The target is thioredoxin from Archaea: MRGEPEKPSIWRDGEVVELNEANFDEAISKASKPVLIDFWAVWCPPCMVMSPIVEELARDYAGRAYFAKVNVDENQRLALRFRVMSIPSFLLFKDGRLIDRVVGAVGRGGLEAMLRRVL

The starting nanobody, numbered sequentially along its chain, is: QVQLVESGGGLVQAGGSLRLSCAASGSTFSIYSYGWYRQAPGKQRDFLAVIDSDGLTNYADSVKGRFTISRDNAKNTAYLQMNSLKVEDTAVYYCAANTGSNYLTKYWGQGTQVTVSS

Predicted complex (target, then binder):
Amino acid sequence: MRGEPEKPSIWRDGEVVELNEANFDEAISKASKPVLIDFWAVWCPPCMVMSPIVEELARDYAGRAYFAKVNVDENQRLALRFRVMSIPSFLLFKDGRLIDRVVGAVGRGGLEAMLRRVL
Amino acid sequence: QVQLVESGGGLVQAGGSLRLSCAASGSTFSIYSYGWYRQAPGKQRDFLAVIDSDGLTNYADSVKGRFTISRDNAKNTAYLQMNSLKVEDTAVYYCAANTGSNYLTKYWGQGTQVTVSS
């Protein structure tokens, strides 16, 4: 490897990784697999319904996709950058690019439909 | 735009109960999510409870089981029933509202003081 040693990836198979304004760009640029990102907040009851579903998917798709979450109250600039105006929102990234989004508590089936587009 | 006015605060003995009200005006109440927050002196404003337009709720762990949020669309009012109050619940309590389609715009009331004495 060149120059400085590479930092360990923040991506952990089987887990939902927390992203924020400080780590988002590096995390996405270094993702070797598709990434599904859950934009959420504590005041969003449908987000609470979807949170355990995303955790289950992270476990079931370990080794095939990465999963992350962004708290929009703590990361308003990041949410605005991607025009996240309603939550929950699920954004799908591949090769550093946003390729799909879904808004609302779409259930496991809705998220799996997104993942099938890249797996 | 939505205007929010909290009421029902006051002095209560530890172990007692209070019901806070949040009267909403200026917009259709039924499309909003309503939440309760509190702020003790020198502390950050803490989330307590939320109820969305479909009636789904979420609670902070610190109040789960003691506090109940509800809404009455006919009266354009959201409520926070607070039971088993503790001295640590002493704070200014705020109502907040937003729509799911525009979560970045949140409306706040001016707050109501709750003081729990031992």

All structures and changes in binding described here are computed predictions, not measurements.

## Round 1: V50M/L104W

If V50M/L104W is introduced, the predicted verdict for binding is impairment. In the starting binder, Val50 of CDR2 rests against target Trp43 and Pro45, and Leu104 of CDR3 meets target Leu80. Both replacements are larger and may crowd these sites, but the variant has no reliable pose to show which is responsible. The starting design remains the running best.

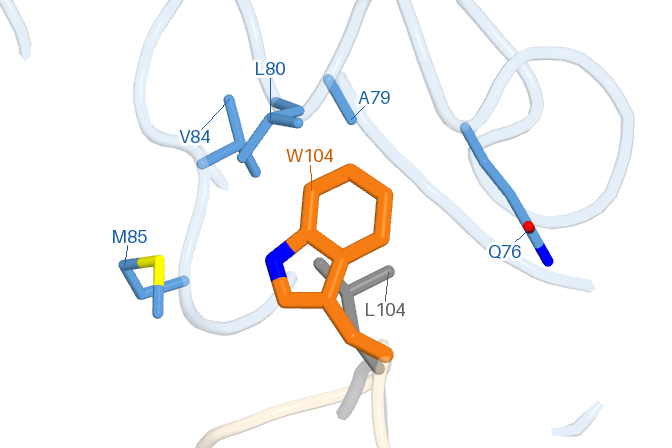
L104W, with the old side chain gray, the new one orange, and target residues including Leu80 and Met85 blue. These views use one predicted model apiece and draw its polar contacts as dashes; the discussion ignores those that don't recur across predictions.

## Round 2: D52W/L104I

Variant D52W/L104I gives a predicted loss of affinity. Binder Asp52 in CDR2 only grazes target Pro45 and Pro46, and an indole may need more room than it leaves. Isoleucine, meanwhile, reshapes the side chain facing target Leu80. With no dependable model of this complex, either edit could be at fault.

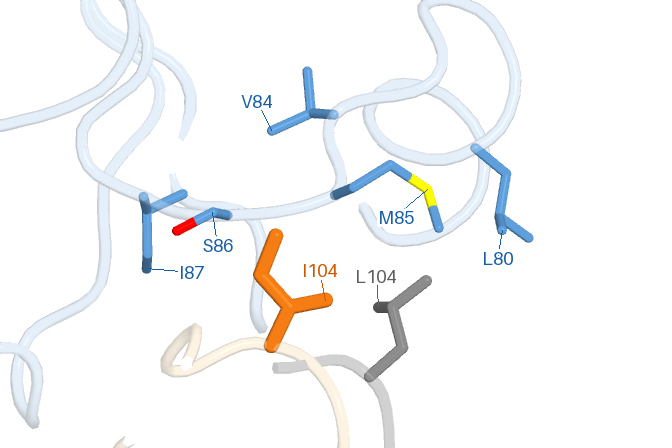
L104I beside target Leu80, Val84 and Met85.

## Round 3: Y103W

With Y103W engineered into CDR3, the target is expected to find the binder an essentially unchanged partner. Binder Tyr103 lies against target Trp43, Val72, Val84, Met85 and Ser86. Tryptophan keeps a hydrogen bond to the target's Val84 backbone and reaches its Gln76, Ala79, Leu80 and Ile87. However, packing on Val84 and a backbone hydrogen bond with Met85 disappear, and binder Leu56 leaves target Pro45. Gains and losses appear to cancel, and the starting design stays.

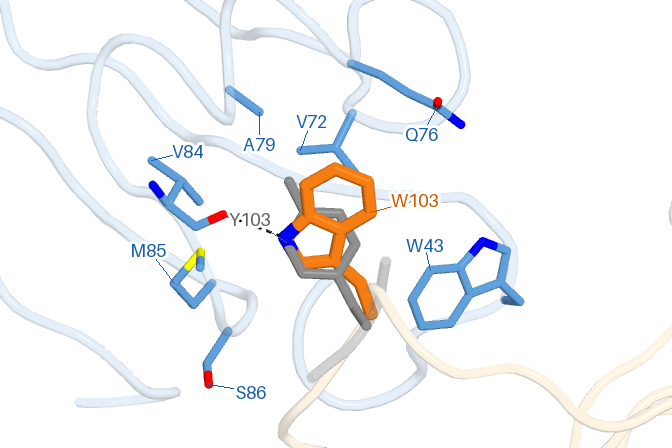
Y103W among target Trp43, Val72, Gln76, Ala79 and Val84.

## Round 4: S101D

S101D probably makes no real difference to predicted affinity. Serine and aspartate at this CDR3 position both merely brush target Met85 and Ser86, so the new charge finds no evident partner. Binder Tyr103 also loses its packing against target Ser86. The edit is not kept.

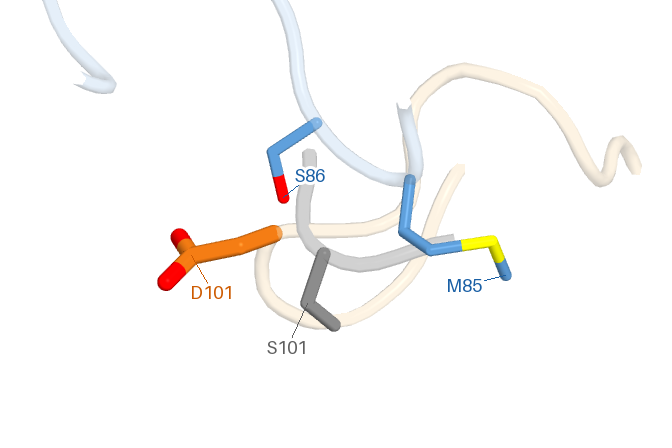
S101D beside target Met85 and Ser86.

## Round 5: G100L/Y103W

G100L/Y103W greatly stabilizes the modelled complex. Binder Gly100 in CDR3 hardly reaches target Ser86, whereas leucine settles against target Trp43, Cys44 and Pro46 and forms a backbone-to-backbone hydrogen bond with Ile87. Binder Trp103 again extends to target Gln76 and Ala79.

Since Y103W alone is neutral, adding G100L makes the difference, plausibly by covering a nonpolar patch that glycine leaves open. Whether leucine needs the tryptophan is untested. Both edits enter the running best.

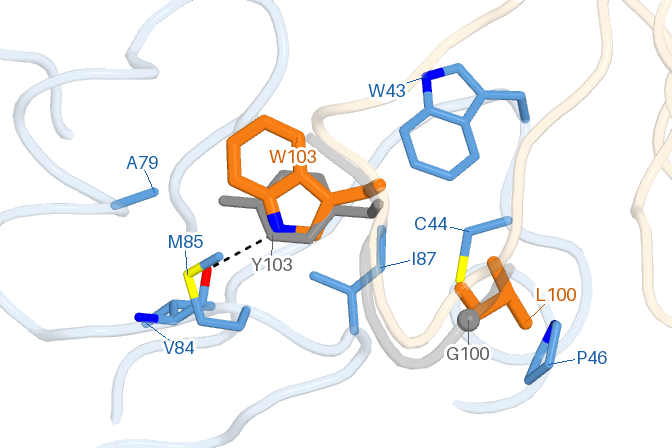
G100L/Y103W with target Trp43, Cys44, Pro46, Ala79 and Ile87.

## Round 6: L100I/L104V

Introducing L100I/L104V is predicted to impair binding. Binder Ile100 retains only target Pro46, giving up Trp43, Cys44 and the backbone bond with Ile87. The shorter Val104 scarcely reaches target Leu80 and Met85. Branching close to the backbone may fit poorly here, but the cost cannot be divided between the edits.

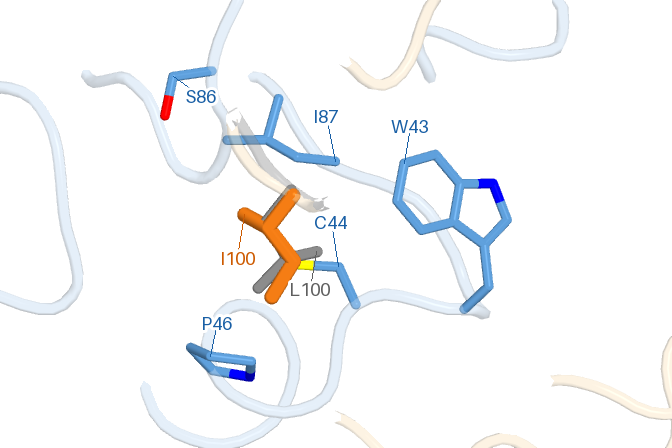
L100I beside target Trp43, Cys44, Pro46 and Ile87.

## Round 7: S101N

Variant S101N is about level with the running best in predicted affinity. Asparagine replaces the serine's glancing contacts with a hydrogen bond to target Ser86. Such a bond may do little more than replace one to water, and Ser101 stays.

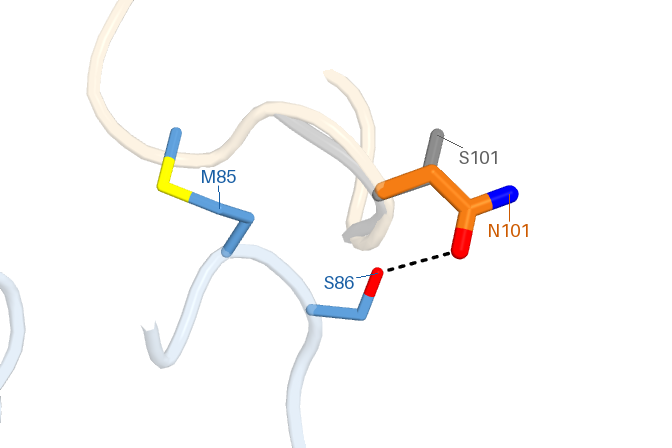
S101N beside target Met85 and Ser86.

## Round 8: K106L

With K106L in CDR3, the binder is expected to be a looser partner. Its Lys106 only skims target Trp43, and leucine makes no lasting contact at all. Losing a positive charge in the neighbourhood of target Asp73 could matter, but the direct contacts do not explain the result.

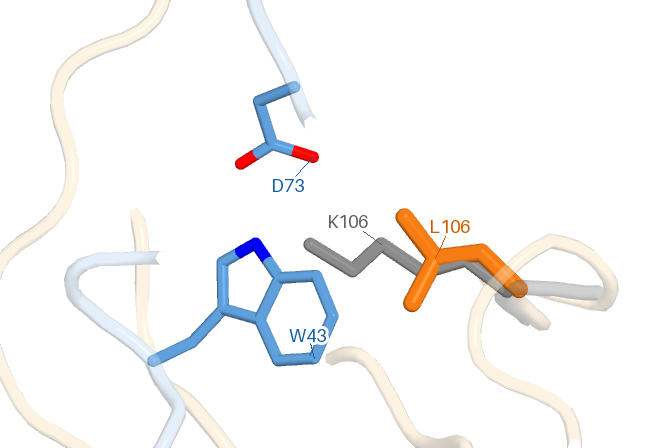
K106L with target Trp43 and Asp73.

## Round 9: L100S

The computed reading of L100S is a probable loss of affinity. Serine gives up the leucine's packing on target Trp43, Cys44 and Pro46 and its backbone bond with Ile87, leaving faint contact with Met85 and Ser86. This supports the inference that a well-fitted nonpolar side chain also holds the binder's backbone in place.

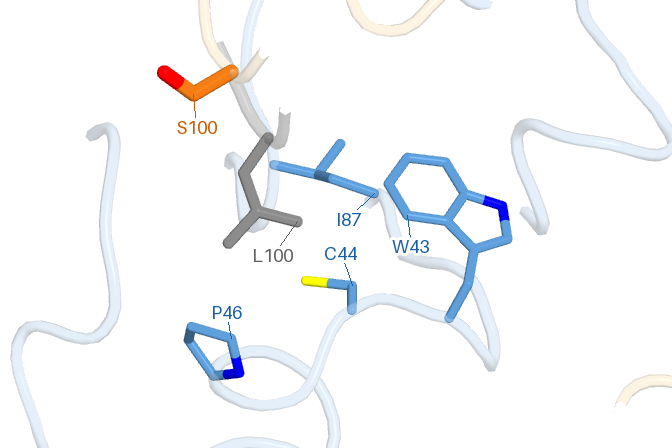
L100S with target Trp43, Cys44, Pro46 and Ile87.

## Round 10: N58G

N58G destabilizes the predicted complex. Binder Asn58 in CDR2 hydrogen-bonds to the backbone of target Val42 and leans on Met48. Glycine does neither and only brushes target Pro45. The loss likely reflects the missing side chain, perhaps compounded by a more flexible backbone.

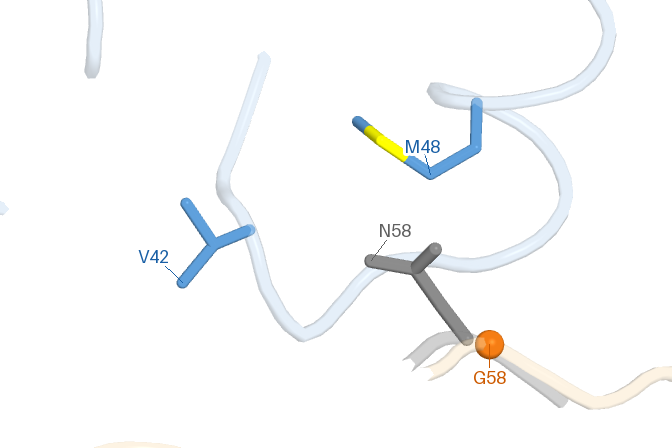
N58G beside target Val42 and Met48.

## Round 11: W103S/L104V

If W103S/L104V is introduced, the computed verdict is severe impairment, and no trustworthy pose emerges. Serine removes the binder ring that spans from target Trp43 to Gln76 and Ala79, while valine shortens the side chain facing target Leu80. Lost nonpolar surface is the likely cause, although neither edit is tested alone.

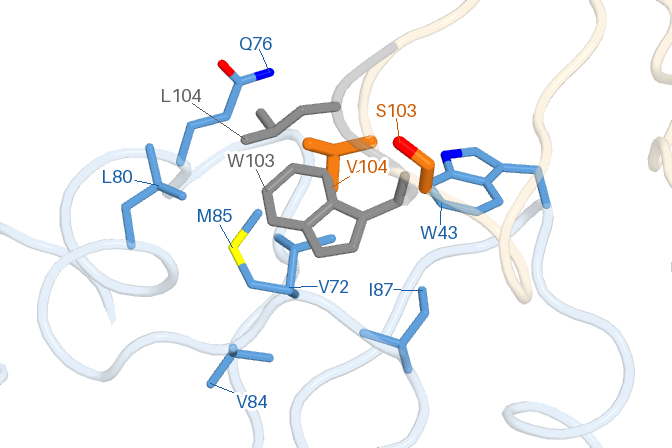
W103S/L104V laid onto the earlier design's pose, with target Trp43, Val72, Gln76 and Leu80.

## Round 12: N58L/W103I

Variant N58L/W103I shows a large loss of predicted affinity. Binder Leu58 touches target Pro45 and Met48 but lacks the hydrogen bond to Val42. Binder Ile103 no longer reaches target Gln76 or Ala79, and trades the bond to Val84 for a backbone bond with Met85. Binder Leu100 and Leu104 gain packing on target Ile87 and Met85 respectively, yet these additions apparently cannot repay the combined losses.

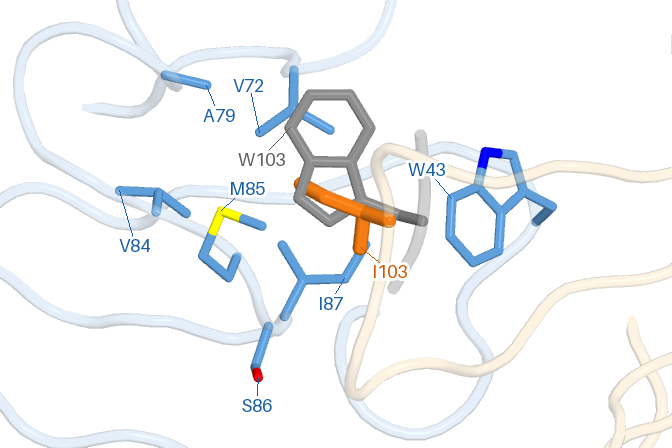
W103I among target Trp43, Val72, Ala79, Val84 and Met85.

## Round 13: N58R/L100I

Engineering in N58R/L100I is expected to make the binder a far looser partner. Long, charged arginine replaces the compact amide bonded to target Val42, and Ile100 has already accompanied poorer packing in round 6. Both may contribute, but the variant cannot be placed on the target with confidence.

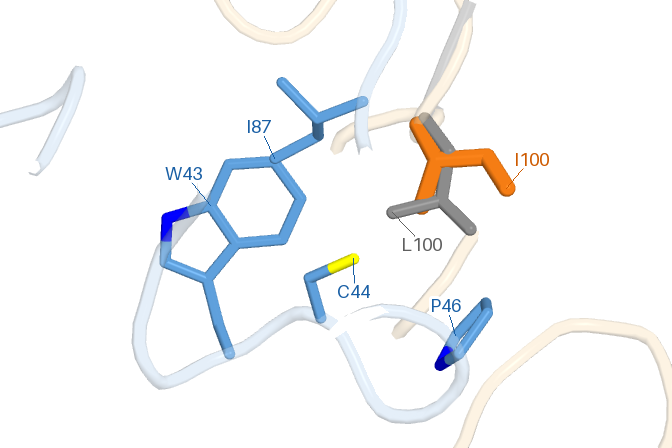
L100I with target Trp43, Cys44, Pro46 and Ile87.

## Round 14: W103F

W103F reads as a probable loss in modelled affinity. Phenylalanine still lies against target Trp43, Val72 and the loop from Val84 to Ile87, and binder Leu104 gains contact with target Met85. However, the smaller ring misses target Gln76 and Ala79 and has no NH to offer the Val84 backbone. Aromatic character alone seems insufficient.

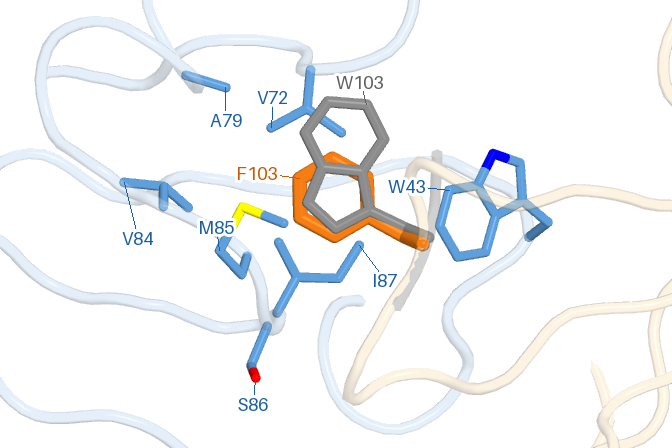
W103F among target Trp43, Val72, Ala79, Val84 and Ile87.

## Round 15: N98I

Introducing N98I in CDR3 impairs predicted binding. Asparagine and isoleucine both rest on target Trp43, and binder Lys106 even gains packing there and a salt bridge with target Asp73. These contacts do not account for the decline; a branched, nonpolar residue may suit the binder's loop less well.

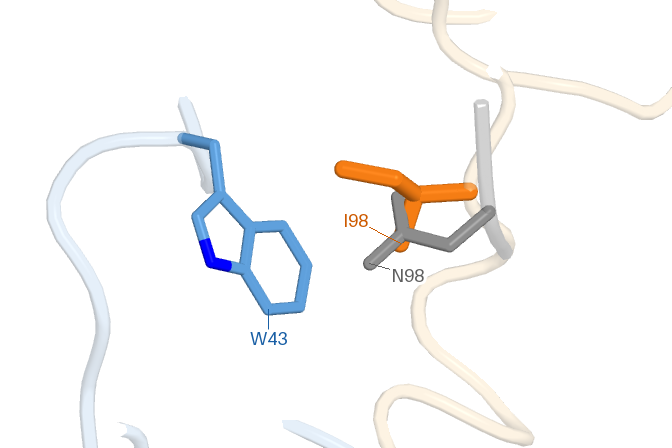
N98I beside target Trp43.

## Round 16: N58I

Variant N58I suffers a large predicted loss of affinity and has no reliable bound pose. Isoleucine's side chain cannot reproduce the hydrogen bond to the backbone of target Val42. Because it fares worse than glycine, which also lacks that bond, its branched bulk may impose a further penalty.

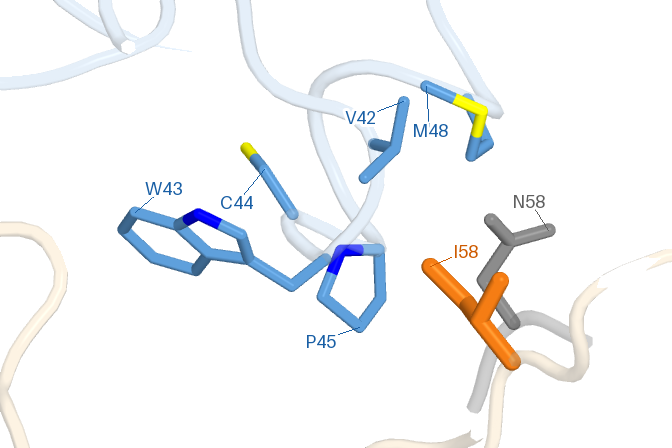
N58I with target Val42, Trp43, Pro45 and Met48.

## Round 17: D52S/L56R

With D52S/L56R in CDR2, the target is predicted to find the binder a looser partner. Both positions contact target Pro45 before and after, so the contacts offer no clear explanation. The pair makes the loop more positive and removes a leucine beside a nonpolar proline, and either change could be unfavorable.

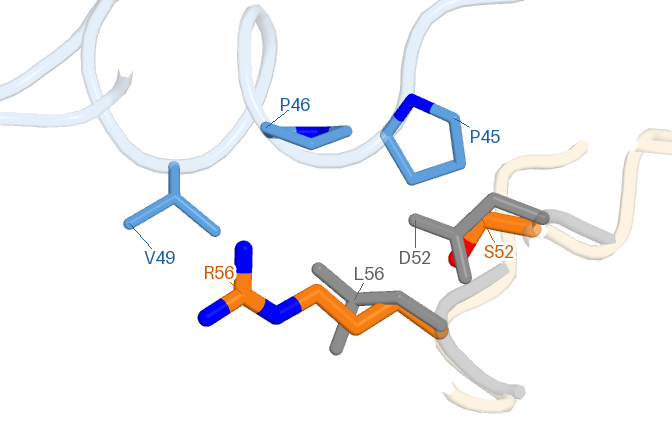
D52S/L56R beside target Pro45, Pro46 and Val49.

## Round 18: N98R

N98R stabilizes the computed complex. Arginine preserves the packing on target Trp43 and adds a salt bridge with Asp73, a pairing that neither asparagine nor isoleucine can make. Binder Leu100 gains packing on target Ile87. Binder Trp103 releases target Ser86 but gains Leu80 and a backbone bond with Met85. The benefit plausibly combines charge pairing with a better seated CDR3, and the edit joins the running best.

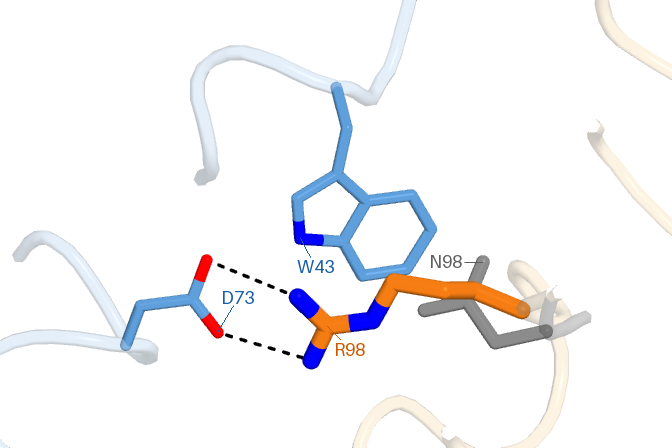
N98R with target Trp43 and Asp73.

## The resulting design

The best design overall carries N98R/G100L/Y103W and is predicted to bind far better than the start, with moderate confidence in its modelled interface.

Its sequence is: QVQLVESGGGLVQAGGSLRLSCAASGSTFSIYSYGWYRQAPGKQRDFLAVIDSDGLTNYADSVKGRFTISRDNAKNTAYLQMNSLKVEDTAVYYCAARTLSNWLTKYWGQGTQVTVSS

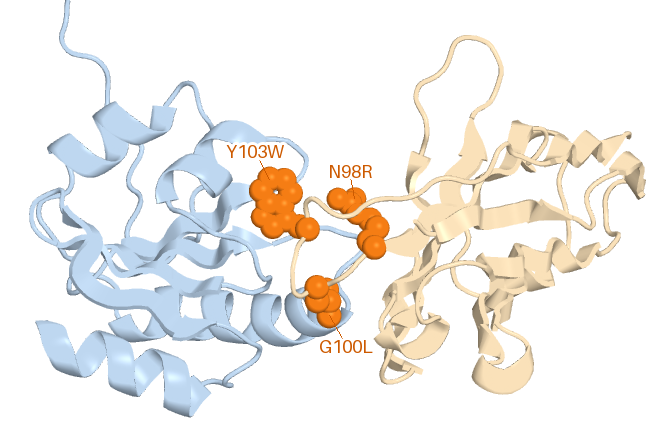
The final complex, with the target pale blue, the binder pale orange and the side chains of N98R/G100L/Y103W as orange spheres.

## What this target wants

The predictions favor a binder that surrounds target Trp43 and forms hydrogen bonds to the nearby backbone. In CDR3, position 100 does best with leucine, which covers target Trp43, Cys44 and Pro46 while its backbone pairs with Ile87. Alongside that leucine, position 103 favors tryptophan, a broad ring that reaches the target helix at Gln76 and Ala79 and can donate a hydrogen bond to Val84. Tyrosine does about as well in the starting design. Position 98 favors arginine, long enough to lie on target Trp43 and pair with Asp73.

In CDR2, the predictions favor keeping Asn58, whose small amide bonds to the backbone of target Val42. Binder Val50, Asp52 and Leu56 gather around target Pro45, while framework Phe47, never varied, lies against target Val42 and Trp43. Binder position 101 tolerates aspartate or asparagine without benefit.

The predictions disfavor small or β-branched residues at binder positions 100 and 103, phenylalanine at 103, isoleucine at 98, leucine at 106 and every replacement tried at 58. Edits at 50, 52, 56 and 104 occur only in pairs that lose predicted affinity, so keeping the original residues there is the cautious choice.